The target was a bacterial 2OG-Fe dioxygenase family protein.

Target sequence: MKKTTHTTEPFYLELGQLTRQCVNHLSPSFDRLPNNPYADGSYRIRRYSRFCFLQGHLEHLPTHPFVQDESINHFQGNVVRRYEELEGVVIEDPMFLEMFEHFKHMSGVEYGTHIEVHQLRIFADHQKAEVAPEGIHQDGFDRIGIYVIQRHNIEGGSINVHLSENSPAFISHAFDHGEFVILNDKKFFHSAKAIEPSDGDLGYMDVFVLTANLYH

Starting nanobody, numbered sequentially along the chain: QVQLQESGGGLVQAGGSLRLSCAASGRTDGIDVMGWYRQAPGKERELVATIPRGGRTLYADSVRGRFTIARDNAKNTVYLQMNSLNPEDTAVYYCNAARFSLFGLSSTYYWGQGTQVTVSS

Structure prediction before any mutation:
């Protein structure tokens, strides 16, 4: 690992906004997300892909089972989750790169970094749906980017950032179309409010989540 | 951290009914989804039904219309009412609790020891 003397300040968080063109290009693919056969499948659907982030393009990496936290299942193991990959029309769209460019320029993700991408829709159908049911939590990534692509017929769903598991949020915001946050998920904790349908009809929130661990 | 205690299994005649119960104890805050899975001899464990804290239930196609899942959040208890049982329903039934982080980026599944349901022809 090459040591640099210019990286003495820690990264905390950054807020931003995607262009309208990016939002418009990415929004339609959420209507084609497949059913989710796992425990949260009544209110959350997703696609998952992995990329190597390069200058001007993404190298699509082979997928693998989504397994995050096996260390706490001593006897029966965690459920291994396998999701369909992002659609080719999304991956090949130049507007897809905008999220990755923000990840690099705002938070110091370098070219060559492997980035996991989750494309998610959370439904509120007559009842509320939890966005972060575990509450105040830390997933332990060096960088996590949460890009809200669209909201339809919902209230709530604020993303909250905390200094500790026991502190009130110092950022609490219901992100609108194209708004995003990138944060150091080793320094901060996050939570979210549930979403509720505004008028009793189906509501949903569409999100891309990008995660990365940096080299040391 | 989370202990699950199932009850209500047993031997029942085809066409009959059983009601399973499962109580969660320990660090139950943040449990999102509770549910039931089953495993018949020689087969993989399969989802039967799930119920989030405040949302829609999910059922396997094979049990829809015959089984009903319900949850008492105050007691951290989930129930499975099984009606119109047939021999294909014979299995060990496992209670499950699942904790999900923001957007389900990570998950933790907790399991009970299982309760035998046997449906005689």

All structures here were predicted, and each effect on binding was inferred from the modelled interface rather than measured.

Trial 1 changed the binder's Thr50 to Trp, Arg56 to Tyr and Gly104 to Gln. In CDR2, Thr50 had rested on target Ala39, while Arg56 had hydrogen-bonded to target Ser42 and formed a salt bridge with Asp125. In CDR3, the Gly104 backbone had hydrogen-bonded to target Arg46 and Arg81. The combination was predicted to diminish binding sharply. In a shifted pose, Trp50 lay on target Tyr38 and Ala39, Gln104 met target Arg44 and His137, and Tyr56 found no stable partner. The lost salt bridge or the added bulk could have been responsible.

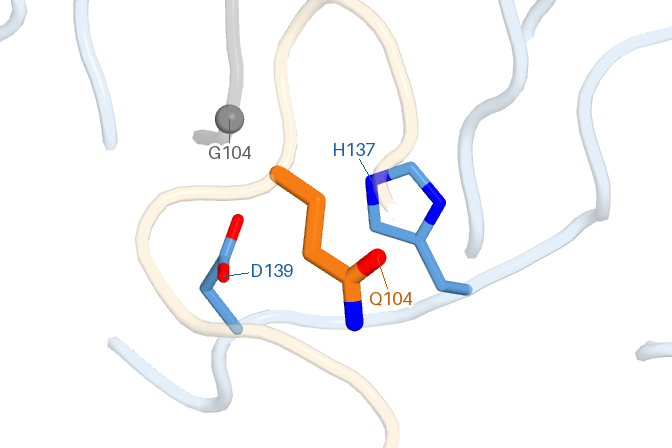
Gly104 to Gln near target His137 and Asp139, with the old binder laid onto the new pose, the old residue gray, the new orange and target residues blue. Each close-up shows one of several predicted models, with close polar atoms joined by dashes; only those that persist from model to model count as bonds in the text.

Trial 2 returned to the starting design, still the reference, and changed Phe100 to Met and Leu105 to Phe in CDR3. Phe100 had touched target Ala39, Asp40 and Pro133 and shared a backbone hydrogen bond with Glu134; Leu105 had touched target His118 and Val209. By the model, this variant was much less likely to bind. Met100 touched only target Asp40 and Tyr43, whereas Phe105 reached further, adding partners such as target Phe66, Phe141 and Ile144. Those gains may not have repaid the loss of the ring at 100, or Phe105 may have crowded its site.

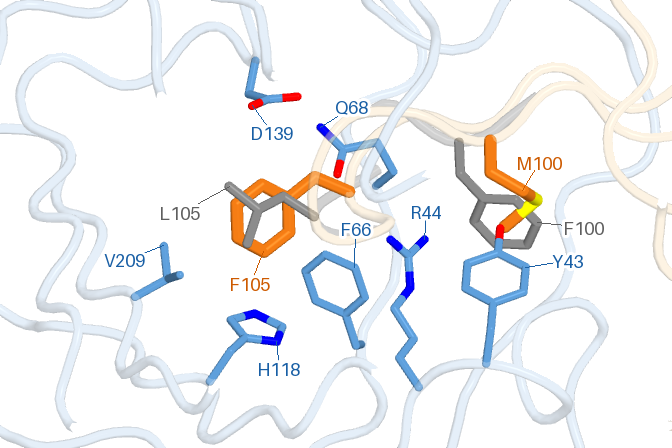
Leu105 to Phe and Phe100 to Met, with target Tyr43, Phe66, His118 and Val209.

Trial 3 combined Gly30 to Leu in CDR1 with Gly104 to Glu and Leu105 to Trp. Gly30 had grazed target Pro133, Gly104 had bonded to target Arg46 and Arg81, and Leu105 had leaned on target His118 and Val209. These edits were expected to hurt badly. No reliable pose emerged, so there were no new contacts to interpret. Two enlarged neighbours in CDR3 may simply not have fitted.

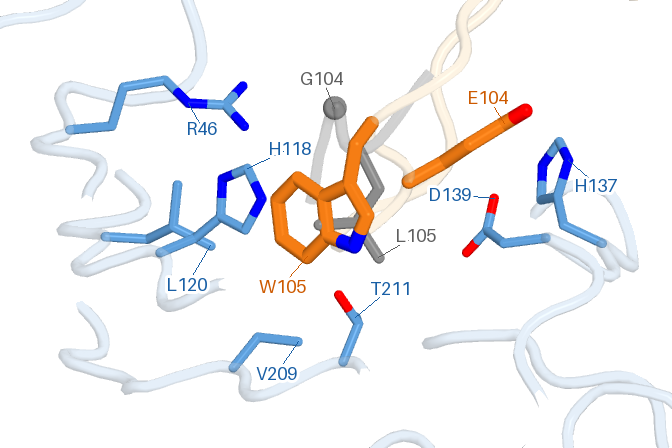
Leu105 to Trp and Gly104 to Glu, with target Arg46, His118 and Val209.

Trial 4 changed Ser101 to Phe, Leu102 to Phe and Ser107 to Tyr, all in CDR3. Ser101 had touched target His137 and hydrogen-bonded to Asp139, Leu102 had contacted target Val131, Ala132 and His190, and Ser107 had skimmed target Asp69 and Arg81. Binding was predicted to diminish. Phe102 settled against target Ile146 and His190 through Ala192, and Tyr107 against target Gln68 and Arg81. Phe101 stayed on target His137 but had no hydroxyl to offer Asp139, a plausible cost.

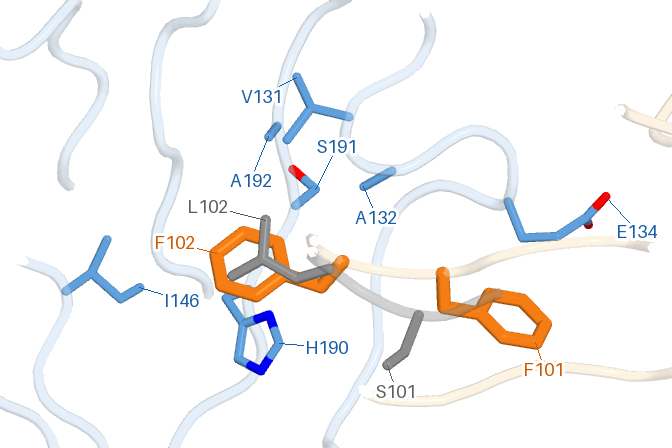
Leu102 to Phe and Ser101 to Phe, with target Ile146, His190 and Ala192.

Trial 5 changed Leu105 to Val and Tyr109 to Arg. Leu105 had met target His118 and Val209, and Tyr109, late in CDR3, had lain against target Ala39 and Val79. The pair was expected to hurt. Val105 kept both partners and added target Phe141, while Arg109 touched target Gln68 and came close to Arg81. Repulsion between the two arginines was a likely contributor.

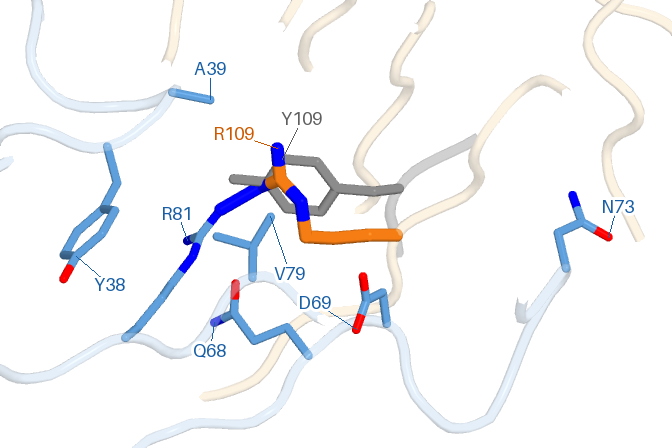
Tyr109 to Arg, with target Ala39, Gln68, Val79 and Arg81.

Trial 6 changed Pro52 to Ser and Tyr109 to Glu. Pro52, in CDR2, had sat against target Tyr43, and Tyr109 against target Ala39 and Val79. This design was more likely to bind, by the model, and became the reference, with both edits carried forward. Glu109 formed a salt bridge with target Arg81, while Ser52 made only glancing contact. The pose shifted, bringing binder Val33 and Arg56 onto target Tyr43. The contrast with Arg109 suggested that complementary charge mattered here, although neither substitution at 109 was tested alone.

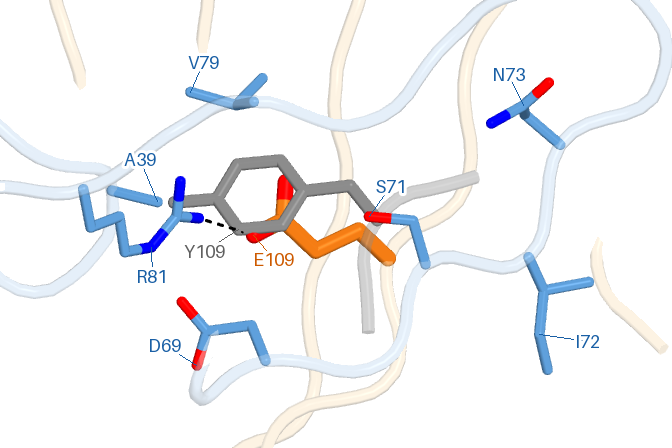
Tyr109 to Glu, with target Ala39, Val79 and Arg81.

Trial 7 changed Val33 to Thr and Leu102 to Phe. In the new reference, Val33 of CDR1 had touched target Ala39 and Tyr43, and Leu102 had lain along target His190, Ser191 and Ala192, its backbone bonded to His137. Predicted binding was essentially unchanged, and the reference stayed. With the pose altered, Thr33 kept only target Ala39, and Phe102 reached target Ile144, Ile146 and Ile159. That hydrophobic pocket apparently accepted a ring without clear benefit.

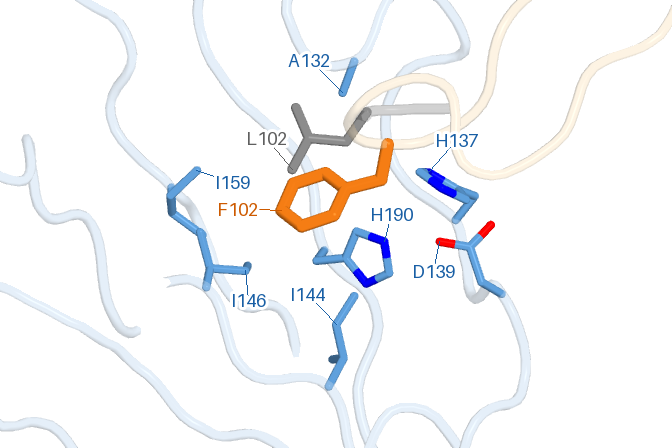
Leu102 to Phe, with target Ile144, Ile146, Ile159 and His190.

Trial 8 changed Thr50 to Trp and Gly104 to Val. Thr50 had hydrogen-bonded to the backbone of target Ala39, and the Gly104 backbone to target Arg46. A steep drop in binding was predicted. The binder moved, with Trp50 spreading over target Ala39, Gly41 and Ser42, and Val104 meeting target Arg44 and His137. As with Gln104, the bond to target Arg46 disappeared, suggesting little room for a side chain at 104. Both variants also carried Trp50, however, so the blame could not be divided.

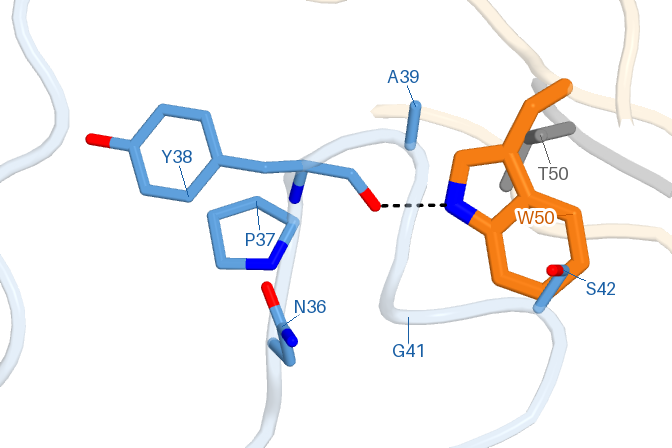
Thr50 to Trp, with target Tyr38, Ala39, Gly41 and Ser42.

Trial 9 changed Asp32 to Ser and Ser101 to Thr. Asp32, in CDR1, had only brushed target Tyr43, while Ser101 had touched target His137 and bonded to Asp139. The edits were expected neither to help nor to hurt, and were not kept. Ser32 remained peripheral. Thr101 lost the bond to target Asp139 but touched Glu134 and His137 and made a backbone bond to Arg44, perhaps an even exchange.

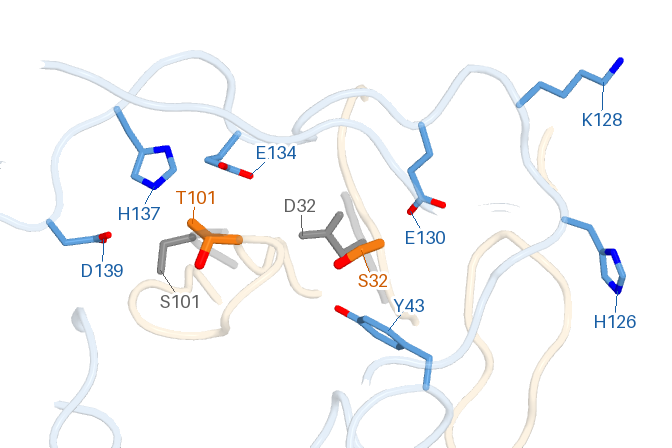
Ser101 to Thr and Asp32 to Ser, with target Tyr43, Glu134, His137 and Asp139.

Trial 10 changed Asp29 to Tyr and Phe103 to Glu. Asp29, in CDR1, had sat near the like-charged target Glu134, and Phe103, in CDR3, had nestled among target Leu120, Ile122, Ile146, Val207 and Val209. The model made this variant less likely to bind. Tyr29 rested on target Ala132, while Glu103 hydrogen-bonded to target His137 and His190, close to Asp139. Giving up hydrophobic packing to put one carboxylate near another probably outweighed the new bonds.

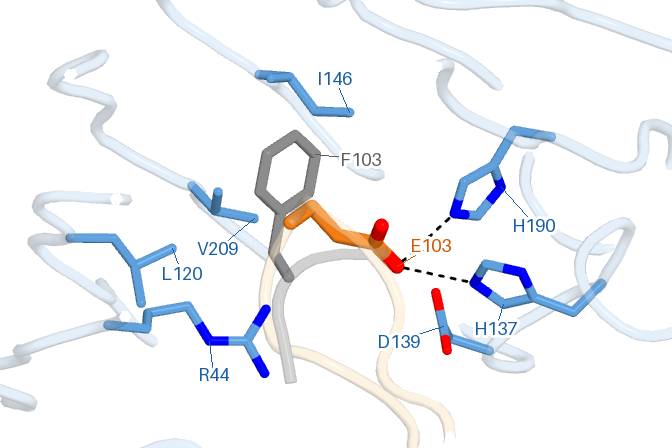
Phe103 to Glu, with target Leu120, His137, Asp139 and His190.

Trial 11 changed Val33 to Thr, Leu58 to Lys and Leu102 to Arg. Val33 had contacted target Ala39 and Tyr43, Leu58 of CDR2 had covered target Pro37, Gly41 and Ser42, and Leu102 had lined target His190 through Ala192. Together they were predicted to diminish binding. Thr33 kept both partners, Lys58 lost target Pro37, and Arg102 touched target Glu134 and Ala192 and bonded to the Gly157 backbone. Burying a charge in a largely hydrophobic pocket may have cost more than it returned.

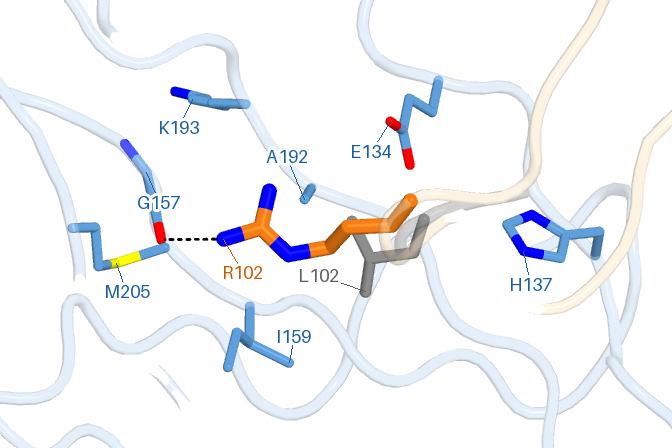
Leu102 to Arg, with target Glu134, Gly157 and Ala192.

Trial 12 changed Arg56 to Phe and Phe103 to Val. Arg56 had bonded to the backbone of target Ser42 and stretched across Tyr43, Phe123 and Asp125, while Phe103 had occupied the hydrophobic cluster around target Ile146. This pair was expected to hurt severely. The pose changed, leaving Phe56 with only target Ser42 and Val103 with only target Ile146. Valine was probably too short for the pocket, and the ring at 56 could not replace arginine's hydrogen bonding.

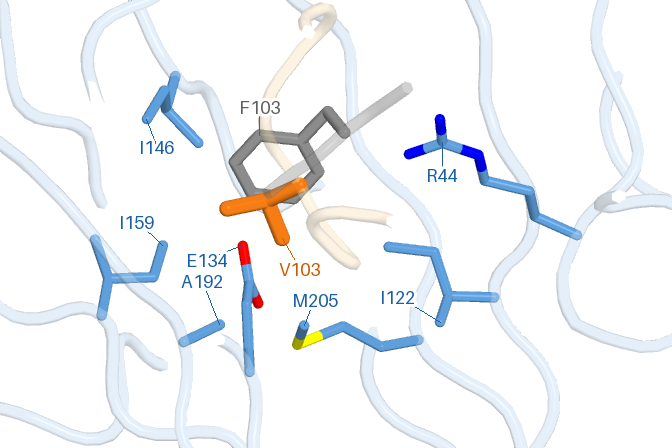
Phe103 to Val, with target Ile122, Ile146, Ile159 and Met205.

Trial 13 changed Asp29 to Asn, Gly54 to Arg and Ser107 to Ala. Asp29 had been near target Glu134, Gly54 of CDR2 had grazed target Asp125 and Gln127, and Ser107 had brushed target Gln68. By the model, binding became far less likely. Asn29 had no lasting contact and Ala107 scarcely reached target Arg81. Arg54 formed a salt bridge with target Glu130 but also approached Lys128. That repulsion, or the accompanying shift that took binder Arg56 off target Asp125, might have explained the loss.

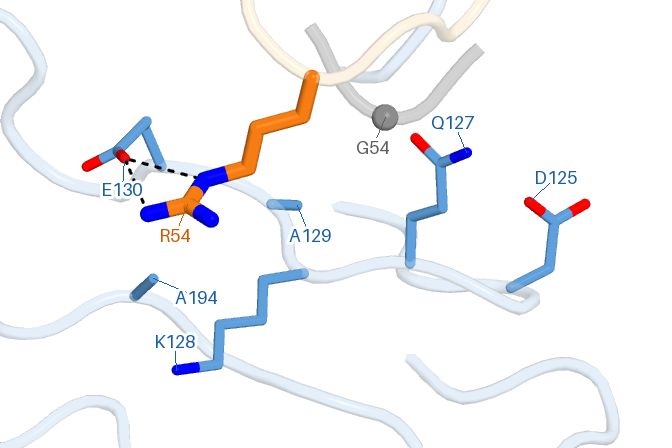
Gly54 to Arg, with target Asp125, Gln127, Lys128 and Glu130.

Trial 14 changed Arg56 to Lys and Leu58 to Phe. Arg56 had spanned target Ser42, Tyr43, Phe123 and Asp125, and Leu58 had rested on target Pro37, Gly41 and Ser42. The edits were predicted to diminish binding greatly. In a displaced pose, Lys56 touched only target Ser42, and Phe58 held nothing consistently. Positive charge alone seemed unable to reproduce arginine's contacts, though the bulkier Phe58 could also have dislodged the loop.

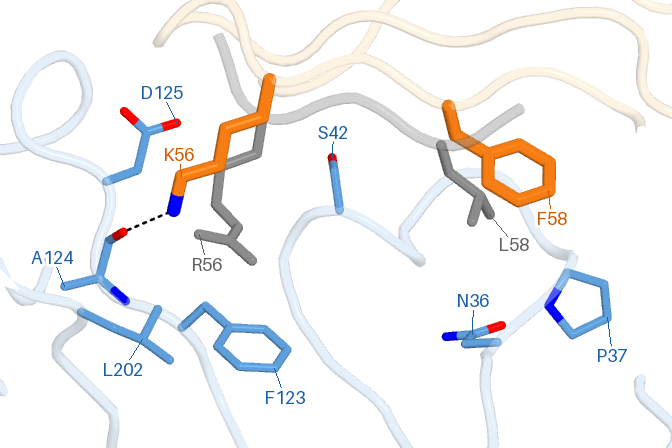
Arg56 to Lys and Leu58 to Phe, with target Pro37, Ser42, Phe123 and Asp125.

Trial 15 changed Asp29 to Phe, Val33 to Thr and Ser107 to Ala. Asp29 had lain near target Glu134, Val33 on target Ala39 and Tyr43, and Ser107 just within reach of target Gln68. The set was expected to help, and all three edits entered the reference. Phe29 lay against target Ala132, Thr33 retained valine's partners, and Ala107 skimmed target Phe75 and Arg81. Replacing a repelled charge with a nonpolar contact was a plausible reason. Asp29 had also been removed in trials 10 and 13, where companion edits may have masked any benefit.

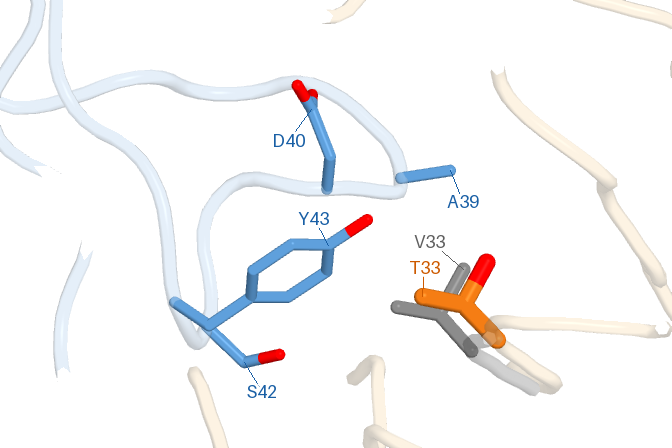
Val33 to Thr, with target Ala39, Asp40, Ser42 and Tyr43.

Trial 16 changed Leu58 to Asn and Ala98 to Gly. Leu58 had touched target Gly41 and Ser42, and Ala98, at the base of CDR3, had hardly reached target Ala39. The pair was predicted to boost binding, and both edits were kept. Asn58 stayed on target Gly41 and hydrogen-bonded to Asn35 and the Asn36 backbone, while Gly98 had no stable contact. Binder Glu44 also gained a salt bridge with target Arg82. A small amide probably suited this polar target loop, though glycine's flexibility may have contributed.

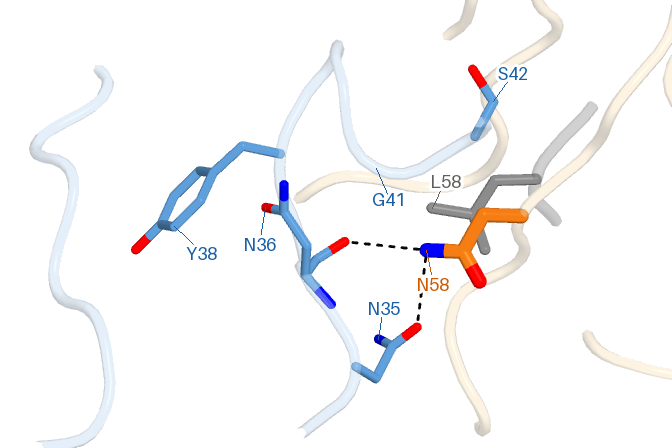
Leu58 to Asn, with target Asn35, Asn36, Gly41 and Ser42.

The design from trial 16 was the best overall, with a confidently predicted interface, and by the model it was far more likely to bind than the start. It carried Asp29 to Phe, Val33 to Thr, Pro52 to Ser, Leu58 to Asn, Ala98 to Gly, Ser107 to Ala and Tyr109 to Glu.

Final sequence: QVQLQESGGGLVQAGGSLRLSCAASGRTFGIDTMGWYRQAPGKERELVATISRGGRTNYADSVRGRFTIARDNAKNTVYLQMNSLNPEDTAVYYCNAGRFSLFGLSATEYWGQGTQVTVSS

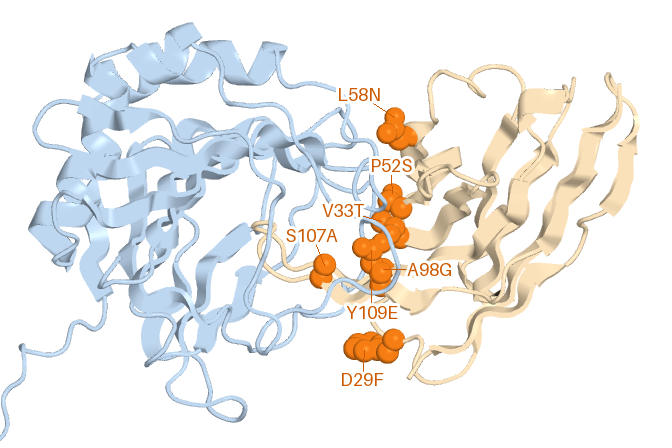
The final complex, with the target pale blue, the binder pale orange and side chains that differ from the start as orange spheres.

Because edits always came in groups, the preferences at single positions remained inferences. The predictions favored a hydrophobic CDR3 anchor against the target's strands: leucine or phenylalanine at 102, Phe103 among target Ile146, Ile159, Met205 and Val207, and Leu105 against target His118 and Val209. Around it they favored Phe100, a small hydroxyl side chain at 101, and Gly104 with its backbone bonded to target Arg46.

Toward the target's loops, the predictions favored mostly polar binder residues: Thr33 and Thr50 at target Ala39, Ser52 and Gly54 at target Asp125, Arg56 at target Ser42, Asn58 at target Asn35, and Glu109 opposite target Arg81, along with a nonpolar ring at 29. They disfavored designs that put charge at 102 or 103, shrank Phe103, replaced Arg56, added bulk at 50 and 104, or brought arginine close to target Arg81 or Lys128.